The most distinctive residue of this binding site was a tryptophan, a large aromatic side chain set among glycines and serines in a loop near the end of the target chain. The rest of the site consisted mainly of strands rich in charged residues and one face of a helix. The target was an alpha/beta hydrolase from an unclassified Synechococcus, possibly just one domain of it, and the binder was a nanobody of 125 residues.

Target sequence: MTPAFGGTVERLQLDLAGHRLGIMLERSGPRTAPLWLLLPALSTVSSRSEWKPLAEAVGDQRQLASLDWPGFGDSDRPAIGYDASLLRSALRAVLSYLHTIHPGRHNGSAGCGSWSPHR

Starting nanobody: QVQLQESGGGLVQAGGSLRLSCAASGRTSSIYLTGWFRQAPGKEREFVAAIDSRSGSTKYVDSVKGRFTISRDNSKNTVYLEMNSLKPEDTAVYYCGANPYIVESDPYGGRASYWGQGTQVTVSS

Computed backbone of the complex, before any changes:
Amino acid sequence: MTPAFGGTVERLQLDLAGHRLGIMLERSGPRTAPLWLLLPALSTVSSRSEWKPLAEAVGDQRQLASLDWPGFGDSDRPAIGYDASLLRSALRAVLSYLHTIHPGRHNGSAGCGSWSPHR
Amino acid sequence: QVQLQESGGGLVQAGGSLRLSCAASGRTSSIYLTGWFRQAPGKEREFVAAIDSRSGSTKYVDSVKGRFTISRDNSKNTVYLEMNSLKPEDTAVYYCGANPYIVESDPYGGRASYWGQGTQVTVSS
Repeated sequence: MTPAFGGTVERLQLDLAGHRLGIMLERSGPRTAPLWLLLPALSTVSSRSEWKPLAEAVGDQRQLASLDWPGFGDSDRPAIGYDASLLRSALRAVLSYLHTIHPGRHNGSAGCGSWSPHR
Repeated sequence: QVQLQESGGGLVQAGGSLRLSCAASGRTSSIYLTGWFRQAPGKEREFVAAIDSRSGSTKYVDSVKGRFTISRDNSKNTVYLEMNSLKPEDTAVYYCGANPYIVESDPYGGRASYWGQGTQVTVSS
């Protein structure tokens, strides 16, 4: 997979509404810099590549992450319904992953180390 | 959104067996990967085994292959670790971890979005 904004690409397998989907995620910048999660517009041509000019402008001042939504860009697009609930589930999974790798988090903290958007 | 509770730990003599359970509650339909990790005193937490909730595919750290078996019962939202031929080196707090994703390049990496409280396993010689 070719990076869209000069980062490291990762593919996350998710189970969305009973369908296994690979979601493209790209990260760039120093691990110690503040993390910005950049969400592509939901259009017929949605792609994380829209963030390339911003990535070039900020350089090493920020850690950047972006995904391709399910059904768009380099993410899988099976013939299923892409509604708000499915997109929210994908975003929630990506946030869960990013929290495990964000600077300042302690991997493996027992019982209370996890943070979720809803707690 | 997901709570994990381990059970089944205890004291056992070398060569013995234990079966650990990891019961999940909450938003359990989002769980994709469940794993067991362990942490001995003064050491970092290490990967032991994991299971893909959809395919049933498993992975083990080399030191436990042939001795430990991970399995799941989706009707009970529970993942098991059957530990046989236990050695003193297996003594640790065992943690269950769960992710709503699998990272393709490192499917069984040593991280988890949700963790249990841990259960102590002590193997005496």

Every structure and outcome here came from computational prediction, and none was confirmed by experiment. Each candidate was made from the baseline, meaning the best design up to that point, and compared with it. Residues were numbered sequentially along each chain, without an antibody numbering scheme.

## Candidate 1: R54K

The binder's R54, in CDR2, formed a salt bridge with the target's D15, hydrogen-bonded to the backbone of G18 and lay against R20. With R54K swapped in, the nanobody was predicted to bind much like the baseline.

The pose shifted, and lysine kept the salt bridge to D15 while giving up the other contacts. A positive charge near D15 may therefore have been what mattered most here. The change was not kept.

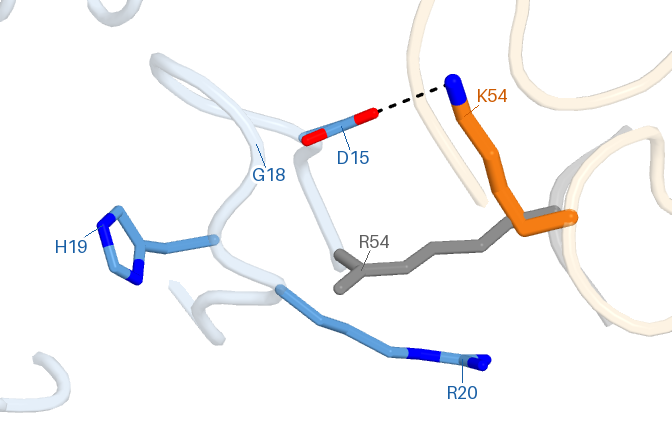
R54K beside target D15, G18, H19 and R20, with the old side chain in gray, the new one in orange and the target's residues in blue. The close-ups each come from a single predicted structure, whose polar contacts are dashed; the description keeps to bonds found in a majority of the models.

## Candidate 2: S113Q

In CDR3, the binder's S113 hydrogen-bonded to the backbone of S96 in the target helix. Introducing S113Q left the predicted affinity about where it had been.

Glutamine only grazed target S96, Y97 and T100. Elsewhere, binder S30 and I102 gained packing contacts, while binder Y32 lost its hydrogen bond to target R20. Gains and losses may have cancelled out, and serine stayed.

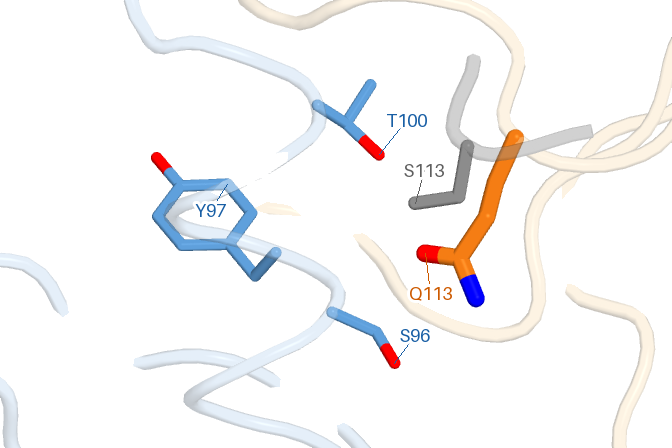
S113Q with target S96, Y97 and T100.

## Candidate 3: D52W

The binder's D52, in CDR2, formed a salt bridge with R20 on a target strand. The D52W variant was expected to bind more weakly than the baseline.

Tryptophan found no lasting contact with the target. The change probably sacrificed a useful charge pair for bulk that had nothing to rest against, and it was dropped.

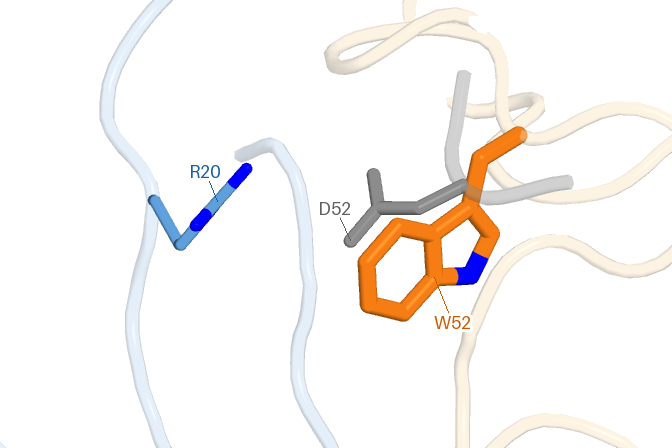
D52W with target R20.

## Candidate 4: R27F/P100Y

Both positions faced the target helix. The binder's R27, in CDR1, sat close to the similarly charged target R92, and its P100, in CDR3, rested on target A93 and S96. For predicted binding, R27F/P100Y was beneficial, and this design became the baseline.

F27 packed against target S89 and R92, and Y100 against R92 and A93. Binder S30 also gained a hydrogen bond to the backbone of target D15. Replacing a repulsive charge with aromatic surfaces, which pack well along arginine, was a plausible explanation, although this candidate alone could not divide the credit between the two changes.

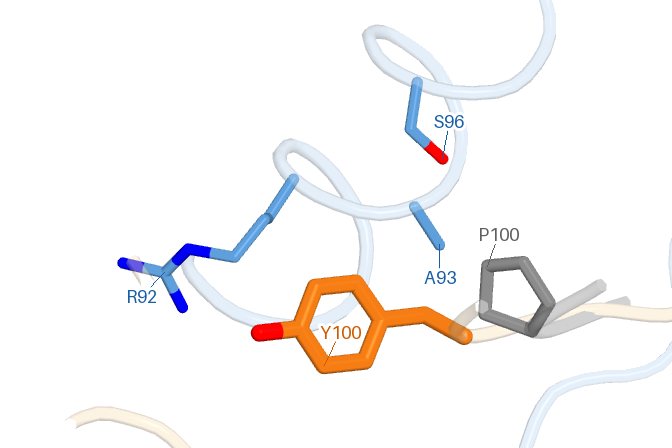
P100Y with target R92, A93 and S96.

## Candidate 5: E104T

The binder's E104, in CDR3, lay along a target strand. It paired backbone to backbone with R11, formed a salt bridge with that arginine, and packed against both R11 and Q13. Following E104T, the modelled complex showed severely impaired binding.

The variant could not be placed reliably on the target, so its contacts were unknown. Threonine lacks both the charge and the reach of glutamate, which suggested that the pairing with R11 was important. The baseline stood.

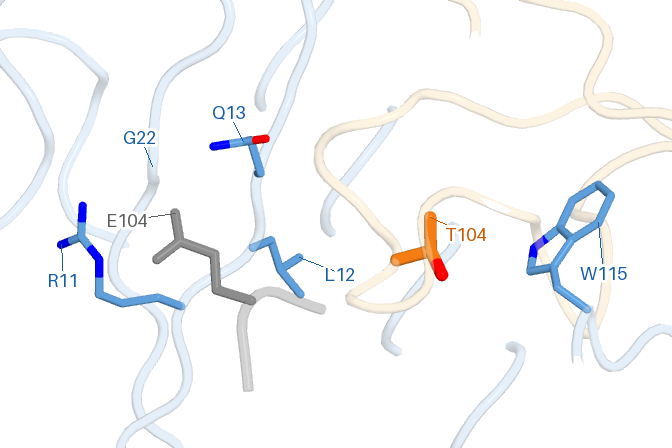
E104T laid onto the earlier design's pose, with target R11, L12 and Q13.

## Candidate 6: Y32N/E104N

The binder's Y32, in CDR1, packed against target Q13, L14 and R20 and hydrogen-bonded to Q13 and R20, while binder E104 held target R11 and Q13. Y32N/E104N was likely a major setback for binding, according to the prediction, and was discarded.

Again no dependable pose emerged. Losing the glutamate might have been enough, given the result with threonine, but the cost of losing the aromatic ring could not be separated from it.

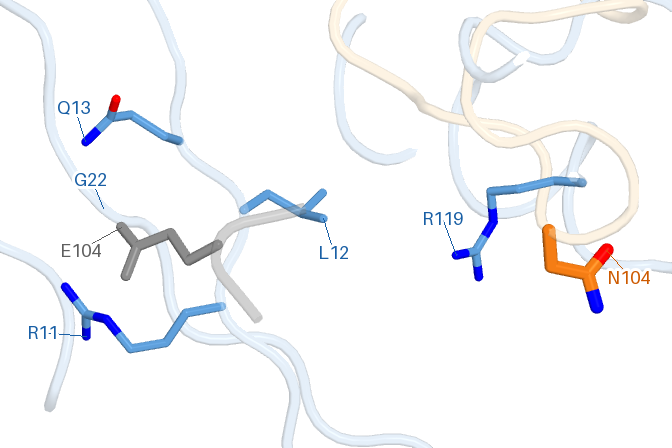
E104N superimposed on the earlier design's pose, with target R11, L12 and Q13.

## Candidate 7: K59W

The binder's K59, in CDR2, touched S116 in the target's terminal loop. With K59W swapped in, the nanobody ended up a far weaker binder in the prediction.

There was no trustworthy pose to inspect. A rigid indole may have crowded the loop where a flexible lysine could adapt, though the modest original contact hardly explained so large a loss. Lysine was retained.

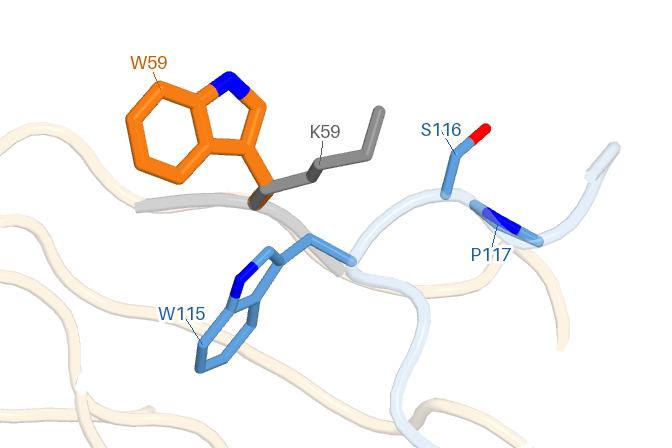
K59W laid onto the earlier design's pose, with target W115, S116 and P117.

## Candidate 8: S30N

The binder's S30, in CDR1, hydrogen-bonded to the backbone of target D15. Introducing S30N lowered the computed affinity, so the baseline did not change.

Asparagine bonded instead to S89 in the target helix. Binder Y32 lost its hydrogen bond to target Q13, and binder D106 lost a salt bridge to target R119. The new bond apparently did not repay these losses.

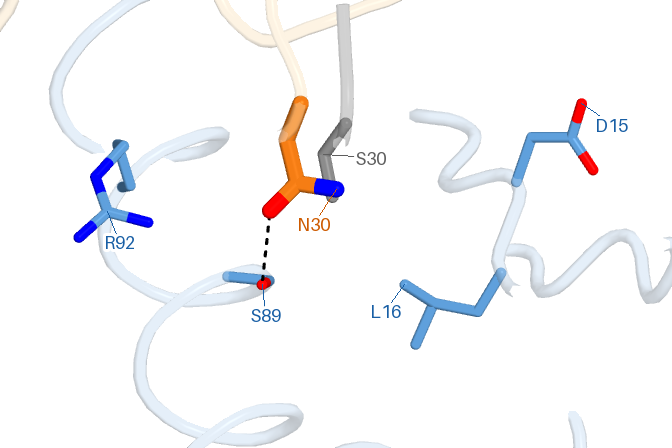
S30N with target D15, L16, S89 and R92.

## Candidate 9: Y101W

The binder's Y101, in CDR3, leaned on Y97 of the target helix and hydrogen-bonded to target T100. The Y101W variant was expected to bind more tightly than the baseline, and it was carried forward along with R27F/P100Y.

Tryptophan packed against both Y97 and T100 and hydrogen-bonded to target S96. Binder E104 also gained a hydrogen bond to target Q13. The larger ring probably covered the helix better while still offering a hydrogen bond donor.

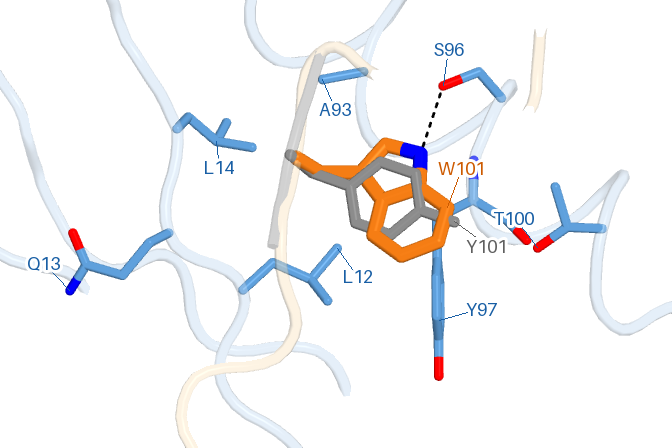
Y101W with target residues including A93, S96, Y97 and T100.

## Candidate 10: Y100P

This change restored the original proline in CDR3, where the binder's Y100 had been lying against target R92 and A93. For modelled binding, Y100P was detrimental.

Proline only brushed target Q13 and L14, and target R20 lost both its packing with binder Y32 and its salt bridge with binder D52. The reversal isolated position 100 and showed that tyrosine contributed in this background, perhaps by bracing CDR3 against the helix and so steadying the neighbouring loops. Tyrosine stayed.

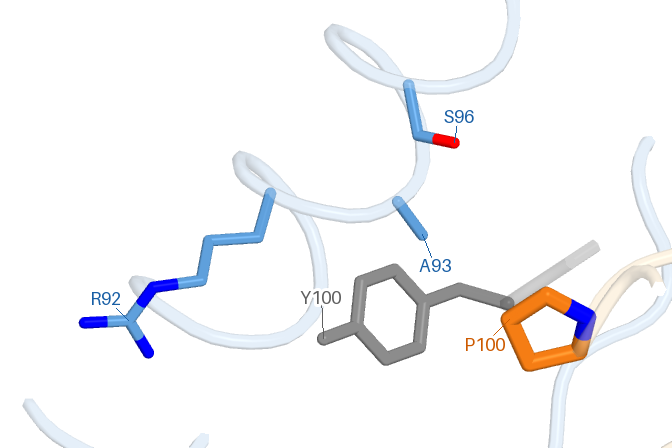
Y100P with target R92, A93 and S96.

## Candidate 11: G35L/S113Y

The binder's G35, in CDR1, made only glancing contact with target W115, while its S113 touched target S96 and bonded to that residue's backbone. Following G35L/S113Y, the complex showed impaired binding in the prediction, and neither change was kept.

Tyrosine lay against target S96, H99 and T100 without the hydrogen bond, and leucine found no stable partner. The pose shifted, separating binder L33 from target W115 and binder F37 from target G113. Added contact with the helix seemed to come at the expense of the terminal loop, but either change could have been responsible.

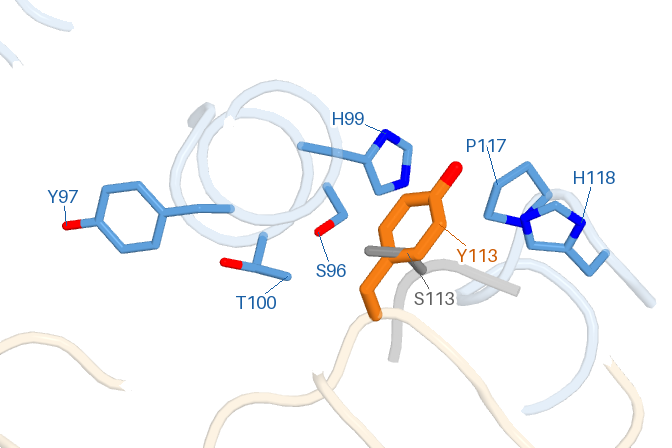
S113Y with target S96, Y97, H99 and T100.

## Candidate 12: Y32R/G97K

The binder's Y32 rested on target Q13, L14 and R20, and its G97, at the start of CDR3, was just within reach of target W115. Y32R/G97K was likely a large setback for computed binding, and the baseline remained.

Arginine touched target L14 and D15 but brought a positive charge close to R20, and lysine made no consistent contact. In the shifted pose, binder L33 and F37 lost contacts with the terminal loop. Charge repulsion, crowding at the former glycine, or both may have been to blame.

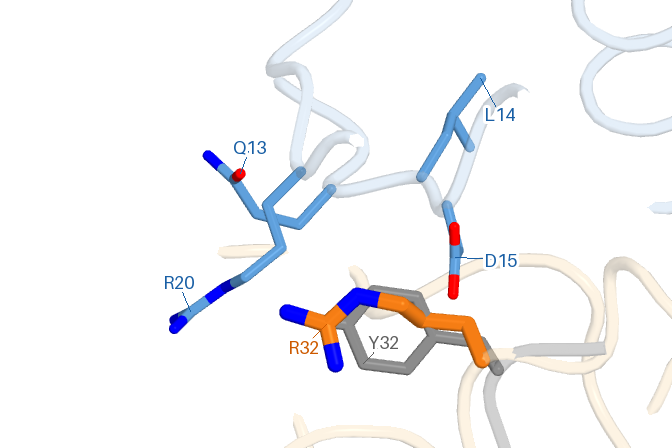
Y32R with target Q13, L14, D15 and R20.

## Candidate 13: F27L

The binder's F27, in CDR1, packed against target R92. With F27L swapped in, the nanobody was predicted to bind about as well as the baseline.

Leucine made the same contact, suggesting that a nonpolar side chain sufficed and an aromatic ring was optional. With no clear gain, phenylalanine was kept.

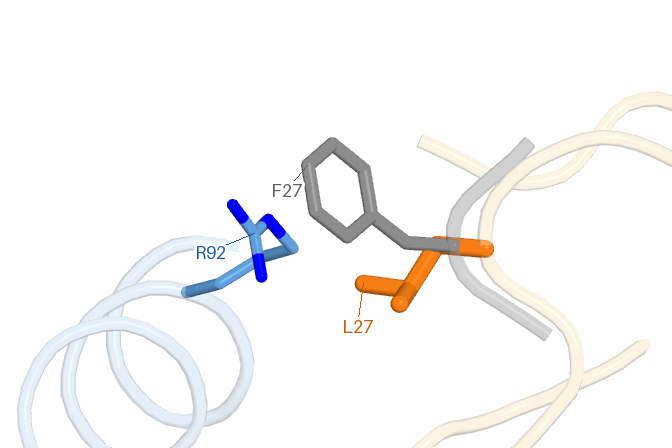
F27L with target R92.

## Candidate 14: E104L

In this baseline, the binder's E104 hydrogen-bonded to target Q13 in addition to its packing, salt bridge and backbone pairing with R11. Introducing E104L sharply lowered the predicted affinity, and glutamate stayed.

Leucine still lay against R11 and Q13, but the polar bonds were gone, including the one between backbones. Packing alone appeared insufficient. Threonine, asparagine and leucine all lack the negative charge, so every variant here was consistent with a need for a carboxylate beside R11.

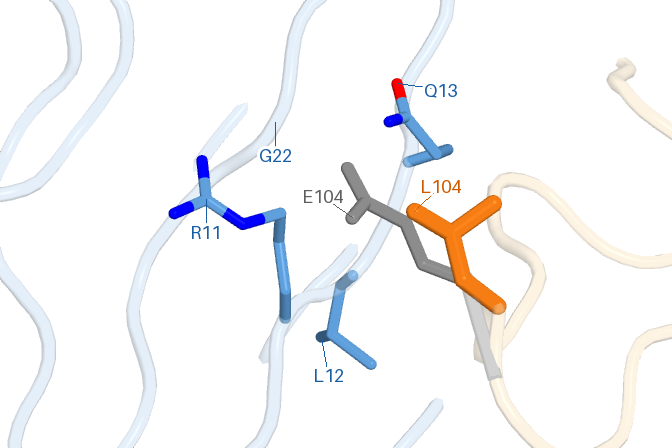
E104L with target R11, L12, Q13 and G22.

## Candidate 15: T34S/R54M

The binder's T34, in CDR1, lightly touched target W115. Its R54 formed a salt bridge with target D15, bonded to the backbone of G18 and lay against R20 despite their shared charge. The T34S/R54M variant was expected to bind far more weakly than the baseline, and was set aside.

Methionine retained only the packing against R20, serine had no steady partner, and the pose moved, parting binder L33 from target W115. Since lysine had been tolerated at position 54, the lost salt bridge was a reasonable suspect, although T34S could also have contributed.

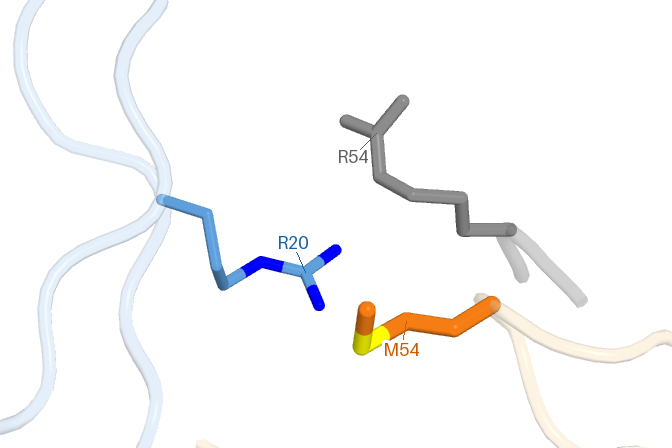
R54M with target R20, the old binder laid onto the new pose.

## Candidate 16: N99Y

The binder's N99, in CDR3, sat against target W115. For predicted binding, N99Y was strongly detrimental, and it was not adopted.

Tyrosine made no persistent contact with the target. The pose shifted, and binder L33 and F37 lost contacts with the terminal loop. The larger side chain may have taken space that the target's tryptophan needed.

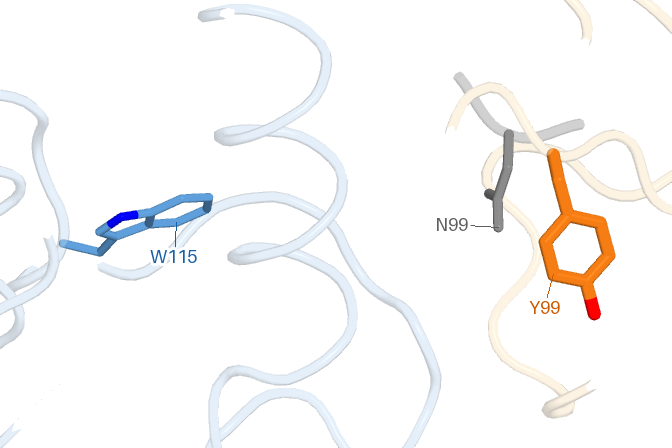
N99Y with target W115.

## Candidate 17: N99L

Here the same binder asparagine beside target W115 became leucine, which is closer to it in size but nonpolar. N99L was likely a severe setback for modelled binding, and asparagine remained.

The nanobody adopted a different pose, with leucine against target W51. Size alone thus seemed an incomplete explanation for position 99. Both replacements suggested that a compact, polar side chain helped to shape the surface receiving target W115.

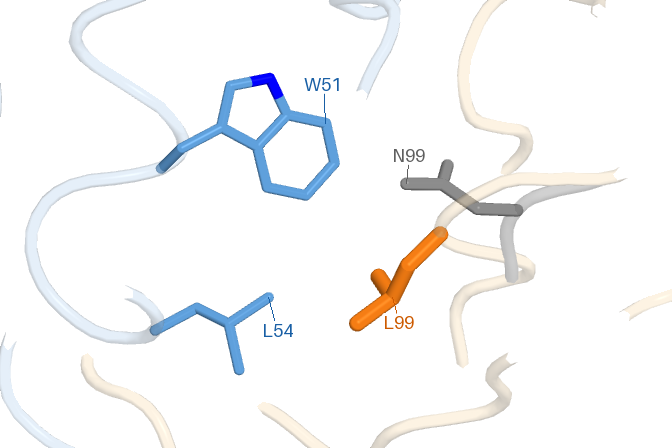
N99L with target W51 and L54, the old binder laid onto the new pose.

## The resulting design

The best design overall was candidate 9, which carried R27F/P100Y/Y101W. It was predicted to bind far better than the starting nanobody, and its interface was modelled with confidence.

Final nanobody: QVQLQESGGGLVQAGGSLRLSCAASGFTSSIYLTGWFRQAPGKEREFVAAIDSRSGSTKYVDSVKGRFTISRDNSKNTVYLEMNSLKPEDTAVYYCGANYWIVESDPYGGRASYWGQGTQVTVSS

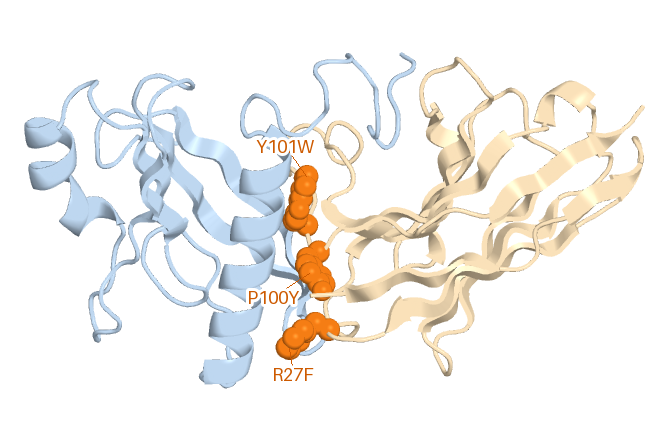
The whole final complex, with the target in pale blue, the binder in pale orange and the side chains changed by R27F/P100Y/Y101W as orange spheres.

## What the target wanted from a binder

The predicted gains came along the target helix. There the predictions favored large aromatics in CDR3, with tyrosine at binder position 100 against target R92 and A93, and tryptophan at 101 against target S96, Y97 and T100. At binder position 27, phenylalanine and leucine served about equally beside R92, although the removal of the original arginine was never tested alone.

Along the target strands, the predictions favored complementary charges and hydrogen bonds. Binder E104 paired with target R11, binder D52 with target R20, and arginine or lysine at binder position 54 with target D15. The backbones of binder I102 and E104 bonded to the strand, supported by the binder's small S30 and aromatic Y32. Every candidate that replaced one of those charged residues with a neutral one fared worse.

The target's W115 lay among binder L33, F37, F47, A50, N99, Y108 and A112, while the CDR3 backbone hydrogen-bonded to its loop. The predictions favored leaving this largely hydrophobic cradle intact, keeping asparagine at binder position 99 and avoiding tryptophan at 59. Less certainly, since those changes came in pairs, they also favored keeping the binder's glycines at 35 and 97 free of added bulk.